# Tuning a nanobody against a SnoaL-like protein

The target is a SnoaL-like domain-containing protein from Actinomycetes: MSEFATPRAVFQRLIDGVTARRPDGLPQLYAEDAVVVHPFAHPASRLEGREALRAHFARLETLPVEMKARNVVVHQTADPEVIVAEFEYAGRNTETGRDFVVPNVFVMRVRGGRIVESRDYAHHQAFEEAMA

The binder starts as this nanobody: EVQLLESGGGEVQPGGSLRLSCAASGFTGSVYAMSWYRQAPGKQREWVSVILDDGSTYYAESVKGRFTISRDNAKNTLYLQMSSLRAEDTAVYYCVRHNSTLEGGLTVIRPYWGQGTLVTVKP

Co-folded model of the target and the binder:
Amino acid sequence: MSEFATPRAVFQRLIDGVTARRPDGLPQLYAEDAVVVHPFAHPASRLEGREALRAHFARLETLPVEMKARNVVVHQTADPEVIVAEFEYAGRNTETGRDFVVPNVFVMRVRGGRIVESRDYAHHQAFEEAMA
Amino acid sequence: EVQLLESGGGEVQPGGSLRLSCAASGFTGSVYAMSWYRQAPGKQREWVSVILDDGSTYYAESVKGRFTISRDNAKNTLYLQMSSLRAEDTAVYYCVRHNSTLEGGLTVIRPYWGQGTLVTVKP
């Protein structure tokens, strides 16, 4: 029987870790050769490998934010490895007091309890405006 | 030809110091981040420290306060100053450059690994 976390459980661990500001365990949610694409970034970006993601999460820790995930809806697709997660990060810039809501849709493949690929359709502009 | 050349490893007594270097050459694009990793015999490779393109630095808890990561942009060289070394710091240390390039309008962040340099802290 499977001893691996489900795609839903791995996704939940990801958003919990990001919002708790505990990045140390986040890279381990990903396969060593995982690929993450941010299609709505300007320009769109592709992070190749767990260690690029480690650097990405370290950069997020420099940001002056408090936030929570809300309105989380996870759709299990016909492929047991693939989910579509809809959610929002809602929070506040702790330096300016500005509130924000950043909608997200992740299309995520999880194999053996680790994310092997993900397309993270985040509303980058909303976040950038909140951090301005 | 891209290249990362680590140096500075060696044998040291507990409490001693070493400075590791990693010289980068042949890269196009820019530095997204540079990191040090280590792998002790029989253990999984573990992250040690990272320096971001804006100069921000981060450390694993096991080395915080004892190791300092830095970069010399003019020499394209990454450093790890290690002090107060302990037996558990014995490992092969690897340099990693996360290179950022524009490929058809897409920002691609891709890792490149050095060959490693051995640090042995005597029991």
């Amino acid at each position: 029987m499977s001893e691996f976390a489900t795609p839903r459980a791995v996704f939940q661990r990801l958003i919990d870790g990001v919002t708790a500001r505990r990045p140390d365990g986040l890279p381990q949610l990903y396969a060593e050769d995982a690929v993450v694409v941010h299609p709505f970034a300007h320009p769109a970006s592709r992070l190749e490998g767990r260690e690029a993601l480690r650097a990405h999460f370290a950069r997020l820790e420099t940001l002056p934010v408090e936030m929570k995930a809300r309105n989380v809806v996870v759709h299990q697709t016909a492929d047991p490895e693939v989910i579509v997660a809809e959610f929002e990060y809602a929070g506040r810039n702790t330096e300016t007091g500005r509130d924000f809501v950043v909608p997200n849709v992740f299309v995520m493949r999880v194999r053996g309890g680790r994310i092997v690929e993900s397309r993270d359709y985040a509303h980058h502009q909303a976040f950038e405006e909140a951090m301005a | 030809e891209v290249q990362l050349l680590e140096s500075g490893g060696g044998e040291v007594q507990p409490g001693g110091s070493l400075r590791l270097s990693c010289a980068a050459s042949g890269f196009t694009g820019s530095v997204y981040a540079m990191s040090w990793y280590r792998q002790a015999p029989g253990k999984q490779r573990e992250w040690v420290s990272v320096i971001l393109d804006d100069g921000s630095t981060y450390y694993a808890e096991s080395v915080k306060g004892r190791f300092t990561i830095s970069r010399d942009n003019a020499k394209n060289t990454l450093y790890l100053q290690m002090s107060s070394l302990r037996a558990e710091d014995t490992a092969v240390y690897y340099c990693v450059r996360h290179n950022s390039t524009l490929e058809g309008g897409l920002t691609v962040i891709r890792p490149y690994w050095g060959q490693g340099t051995l640090v042995t802290v005597k029991p």

The site comprises a target loop (P43, A44), a strand (S45 to E48) and a helix (E51 to T62). The binder's CDR3 pairs with the strand, backbone to backbone, while CDR1, CDR2 and part of the framework meet the helix. Residues are numbered sequentially along each chain, without an antibody scheme.

All structures and outcomes here are computed predictions, and real binding may differ. Each trial alters the best design so far, called the baseline.

## Trial 1: T107I

What happens when threonine 107 in CDR3 becomes isoleucine? Predicted binding is stronger, and T107I enters the baseline. Both residues form backbone hydrogen bonds with target A44 and R46 and rest against S45, but isoleucine also reaches target P43. It keeps threonine's strand-friendly branching, and its extra nonpolar surface probably suits the proline ring.

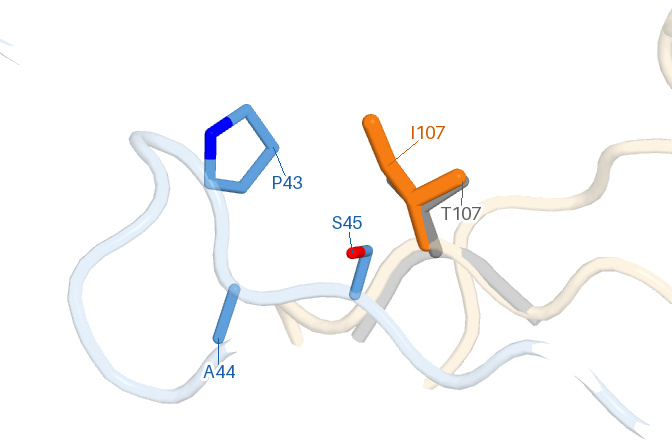
T107I beside target P43, A44 and S45, with the old side chain gray, the new one orange and the target's residues blue. Only one of the repeated predictions is pictured each time, with dashes for its possible hydrogen bonds; the text goes by what most predictions agree on, which may be fewer bonds.

## Trial 2: V108K and I109Y

How does CDR3 respond to lysine at 108 and tyrosine at 109? Predicted binding is much weaker. In the baseline, binder V108 only grazes the target, while I109 pairs with the backbone of target R46 and E48 and lies against L47. The variant has no reliable pose. Tyrosine may crowd the paired strands, but either change could be responsible.

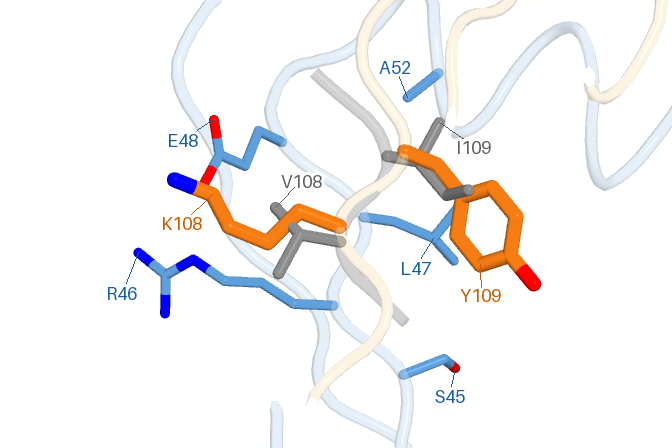
I109Y and V108K with target S45 to E48 and A52.

## Trial 3: D53E and H98F

What comes of a longer acid at 53 in CDR2 and phenylalanine at 98 in CDR3? Predicted binding is about the same, so the baseline stands. Binder E53 preserves the salt bridge to target R59. Histidine contacts target E51, and phenylalanine adds A52 and A55. Losses elsewhere, including binder Y32's backbone hydrogen bond to target R59, may offset that gain.

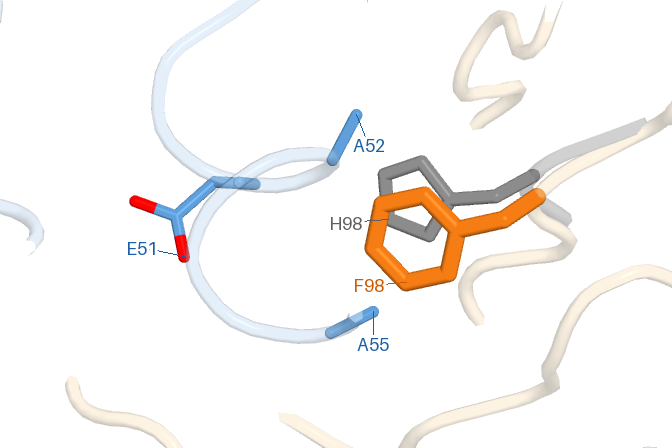
H98F with target E51, A52 and A55.

## Trial 4: Y32D and P111K

What if CDR1 takes aspartate at 32 and CDR3 takes lysine at 111? The result is far weaker predicted binding, with no dependable pose. Binder Y32 ordinarily lies across target A55, H56 and R59, and binder P111 meets target E48. The new charges look complementary to R59 and E48, yet they may be poor substitutes for an aromatic surface and a rigid proline.

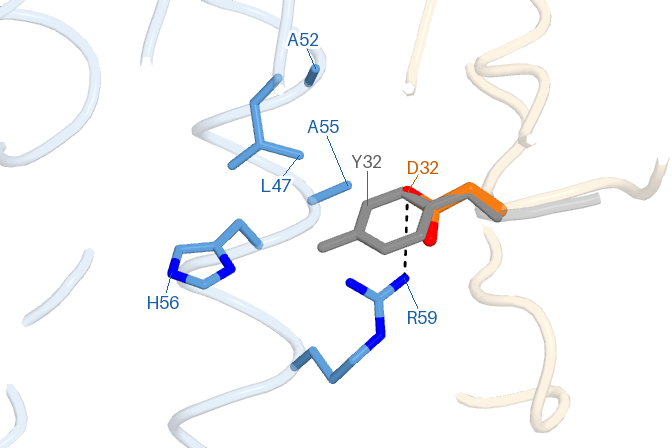
Y32D with target A55, H56, R59 and nearby residues.

## Trial 5: Y32L and I109Y

How does leucine at 32 fare alongside tyrosine at 109? Predicted binding is again much weaker, and the binder's placement is uncertain. Leucine lacks the ring that covers the target helix, while tyrosine adds bulk where isoleucine meets target L47. I109Y is common to this trial and trial 2, which makes it a suspect, although neither isolates it.

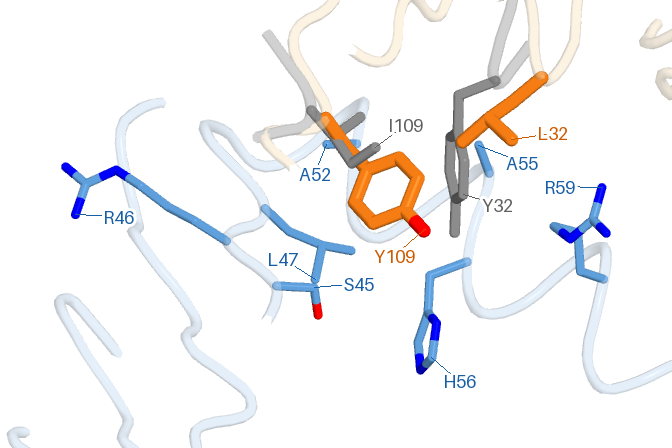
I109Y and Y32L with target residues including L47, A55, H56 and R59.

## Trial 6: R110N

Does it matter if arginine 110 in CDR3 becomes asparagine? This single change makes predicted binding far weaker. Arginine lies against target E48 and forms a salt bridge with it, whereas the short, neutral asparagine hardly reaches it. Length and positive charge both seem useful at this end of the strand.

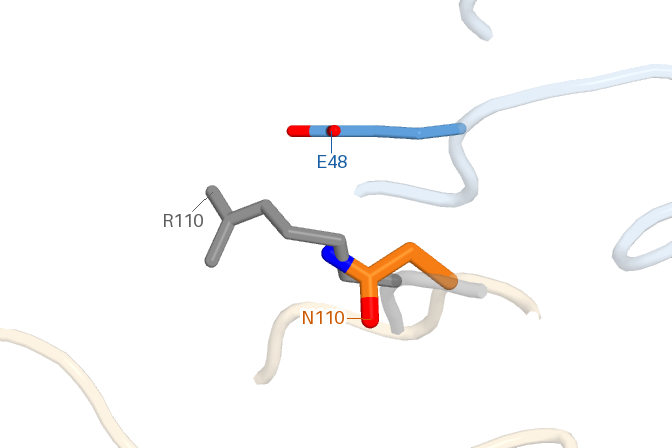
R110N with target E48.

## Trial 7: L106E

What does glutamate do in place of leucine 106 in CDR3? Predicted binding is essentially unchanged, and the baseline keeps leucine. Both side chains contact target A44, S45 and R46. Glutamate's carbon stem may supply enough packing, and its charge is plausibly comfortable near an arginine.

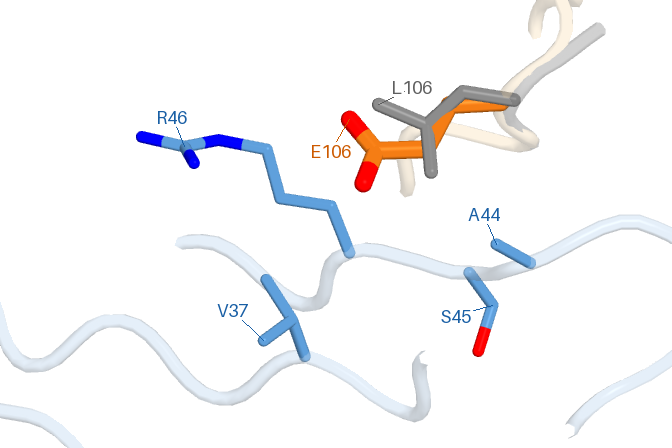
L106E with target V37, A44, S45 and R46.

## Trial 8: D54N and H98V

What follows from asparagine at 54 in CDR2 and valine at 98 in CDR3? The pair gives stronger predicted binding, and both are carried forward. Binder D54 has no consistent contact, while N54 just brushes target T62. At binder position 98, contact moves from target E51 to A52, a natural partner for a small nonpolar side chain.

Binder Y37 also gains a hydrogen bond to target R54, and binder I109 reaches target A52, though some packing on A55 and E48 is lost. The helix may fit better overall, but neither change can be credited alone.

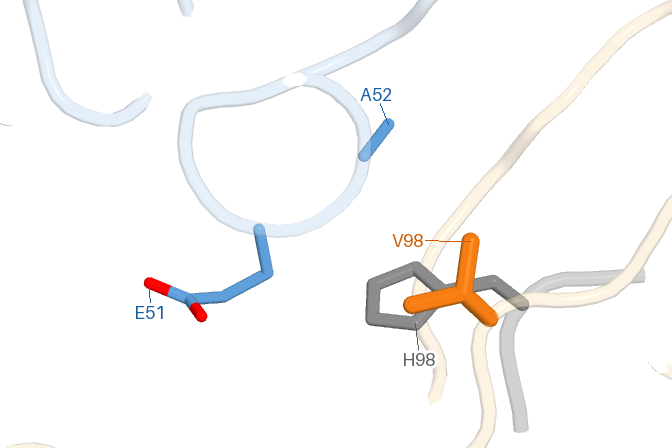
H98V with target E51 and A52.

## Trial 9: L106P and V108D

How do proline at 106 and aspartate at 108 affect CDR3? Predicted binding is weaker, so neither stays. Proline retains leucine's contacts with target A44 and S45 but loses R46. Aspartate puts a negative charge near target E48, which valine only skims. Repulsion, lost packing or both could explain the decline.

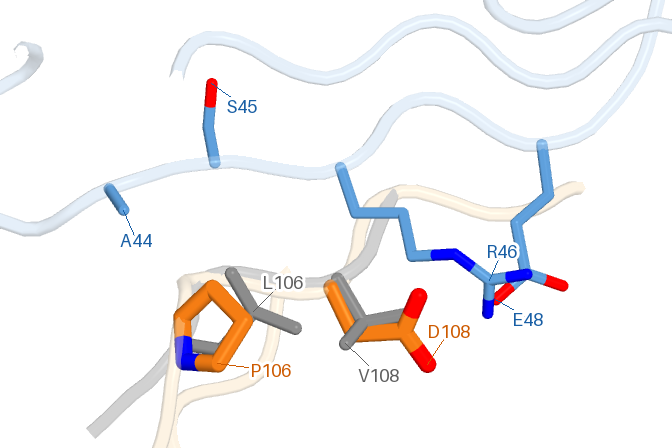
L106P and V108D with target A44, S45, R46 and E48.

## Trial 10: D53S

What happens with serine in place of aspartate 53 in CDR2? Predicted binding becomes much weaker. The salt bridge to target R59 disappears and the binder shifts, with serine now hydrogen bonding to target Q125 and E129. These new bonds do not make up the loss, which suggests that the acid helps position the binder on the helix.

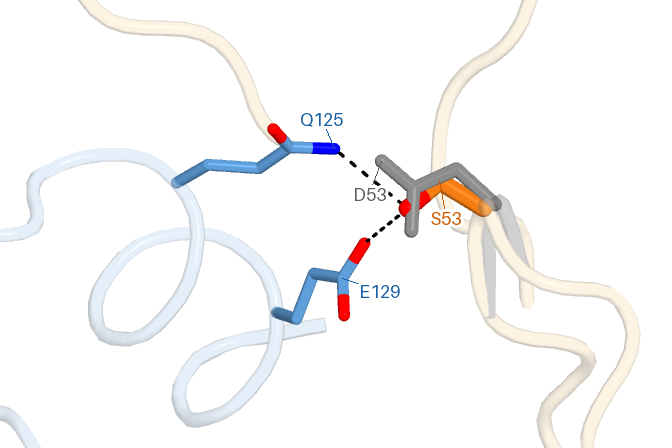
D53S with target Q125 and E129, the old binder laid onto the new pose.

## Trial 11: G105D and I107L

What is the effect of aspartate at 105 and leucine at 107 in CDR3? Predicted binding holds about level, and the baseline stays. Binder position 105 remains at the fringe of target P43 and A44. Leucine keeps the backbone bonds and the contact with target S45 but gives up P43. Binder L102 settles against that proline instead, perhaps compensating.

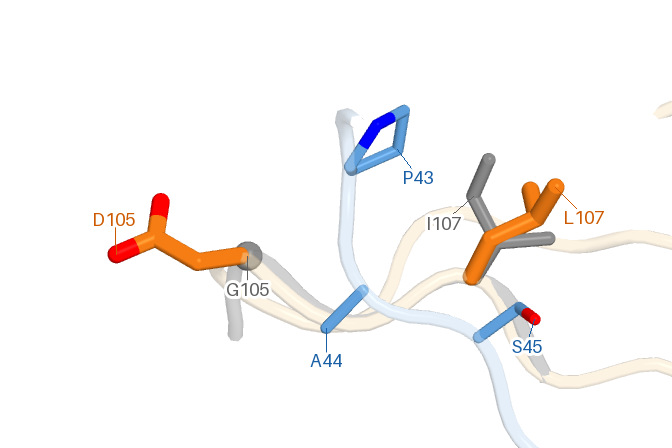
I107L and G105D with target P43, A44 and S45.

## Trial 12: L102Y and I109H

How does CDR3 fare with tyrosine at 102 and histidine at 109? There is little difference in predicted binding, and neither is adopted. Tyrosine rests on target P43, which leucine only grazes. Histidine maintains the backbone bonds and the contact with target L47, though it loses A52. Position 109 can therefore accept a ring, at least this smaller one in this pairing.

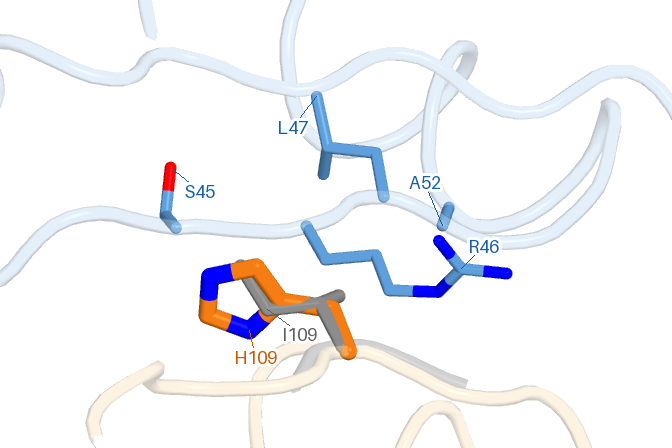
I109H with target S45, R46, L47 and A52.

## Trial 13: V50A and D53N

What if CDR2 carries alanine at 50 and asparagine at 53? Predicted binding is far weaker, and no trustworthy pose emerges. Asparagine resembles aspartate in shape but cannot form its salt bridge with target R59. Together with D53S, this points to the lost charge. Binder V50 has no stable target contact, though shrinking it could disturb the nanobody itself.

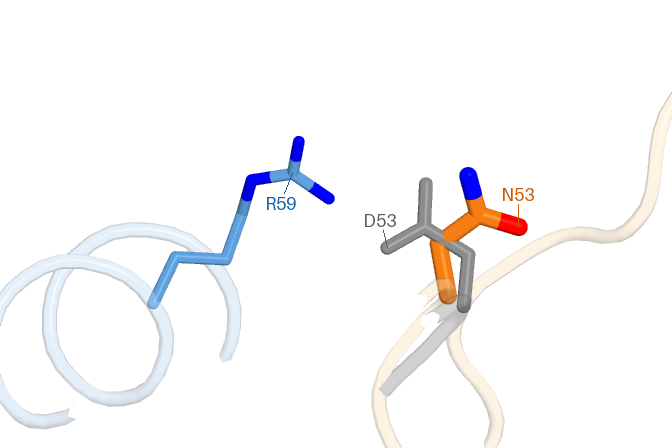
D53N with target R59, the variant laid onto the earlier design's pose.

## Trial 14: D53E, Y58L and G105D

What do glutamate at 53 and leucine at 58 in CDR2 do together with aspartate at 105 in CDR3? Predicted binding is stronger, and all three join the baseline. Binder E53 only brushes target R59, without the former salt bridge. Leucine contacts target A58 as tyrosine does, and binder position 105 stays peripheral.

These local contacts do not explain the gain, but adjustments elsewhere might. Binder Y32 gains a hydrogen bond to target H56, and binder L102 and W113 meet target P43 and E51, respectively. Against that, binder Y37 loses its hydrogen bond to target E51, and binder I109 leaves target A52.

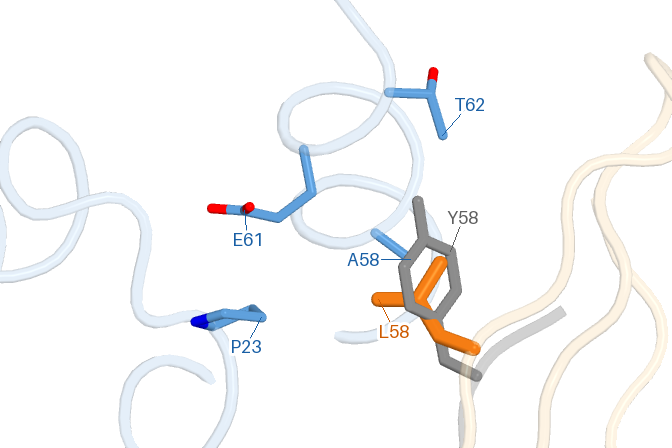
Y58L with target P23, A58, E61 and T62.

## Trial 15: S100A and L106E

Where do alanine at 100 and glutamate at 106 in CDR3 leave the design? Predicted binding is much the same, so the baseline is retained. Neither residue at 100 consistently meets the target. Glutamate keeps only target R46 of leucine's three partners, while binder V108 gains contact with target R46 and E48, possibly balancing the loss.

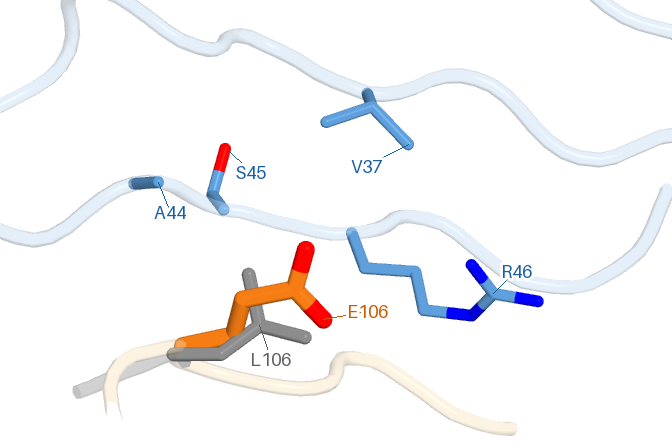
L106E with target V37, A44, S45 and R46.

## The resulting design

The best design comes from trial 14 and carries D53E, D54N, Y58L, H98V, G105D and T107I. Its predicted binding is much stronger than that of the starting nanobody, and its interface is modelled with confidence.

Its sequence is: EVQLLESGGGEVQPGGSLRLSCAASGFTGSVYAMSWYRQAPGKQREWVSVILENGSTLYAESVKGRFTISRDNAKNTLYLQMSSLRAEDTAVYYCVRVNSTLEGDLIVIRPYWGQGTLVTVKP

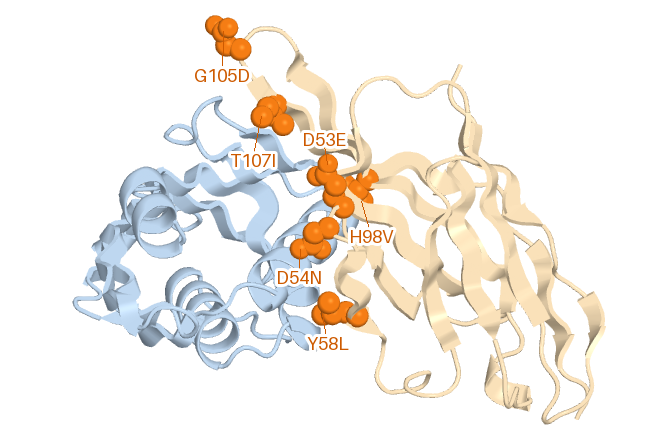
The whole final complex, with the target pale blue, the binder pale orange and the side chains that differ from the start as orange spheres.

## What this target wants from a binder

Along the target strand, the predictions favor backbone pairing through binder positions 107 and 109. They prefer a nonpolar side chain at 107, near target P43, and a long, positive arginine at 110, opposite target E48. Isoleucine at 109 covers target L47, and histidine appears tolerable there. Binder position 106 accepts leucine or glutamate.

Along the helix, they favor an acid at binder position 53 near target R59, even without a close salt bridge. The best design also keeps Y32 across target A55, H56 and R59, with framework Y37 and W113 on target E51 and framework W47 on target R54. Binder V98 and L58 offer nonpolar surfaces to target A52 and A58, although each arrives with other changes.

The clearest things to avoid are removing the binder's charges at 53 and 110. Replacing Y32, putting a charge at 108 and placing tyrosine at 109 also accompany weaker predicted binding, but those warnings are less certain because they come from combined changes.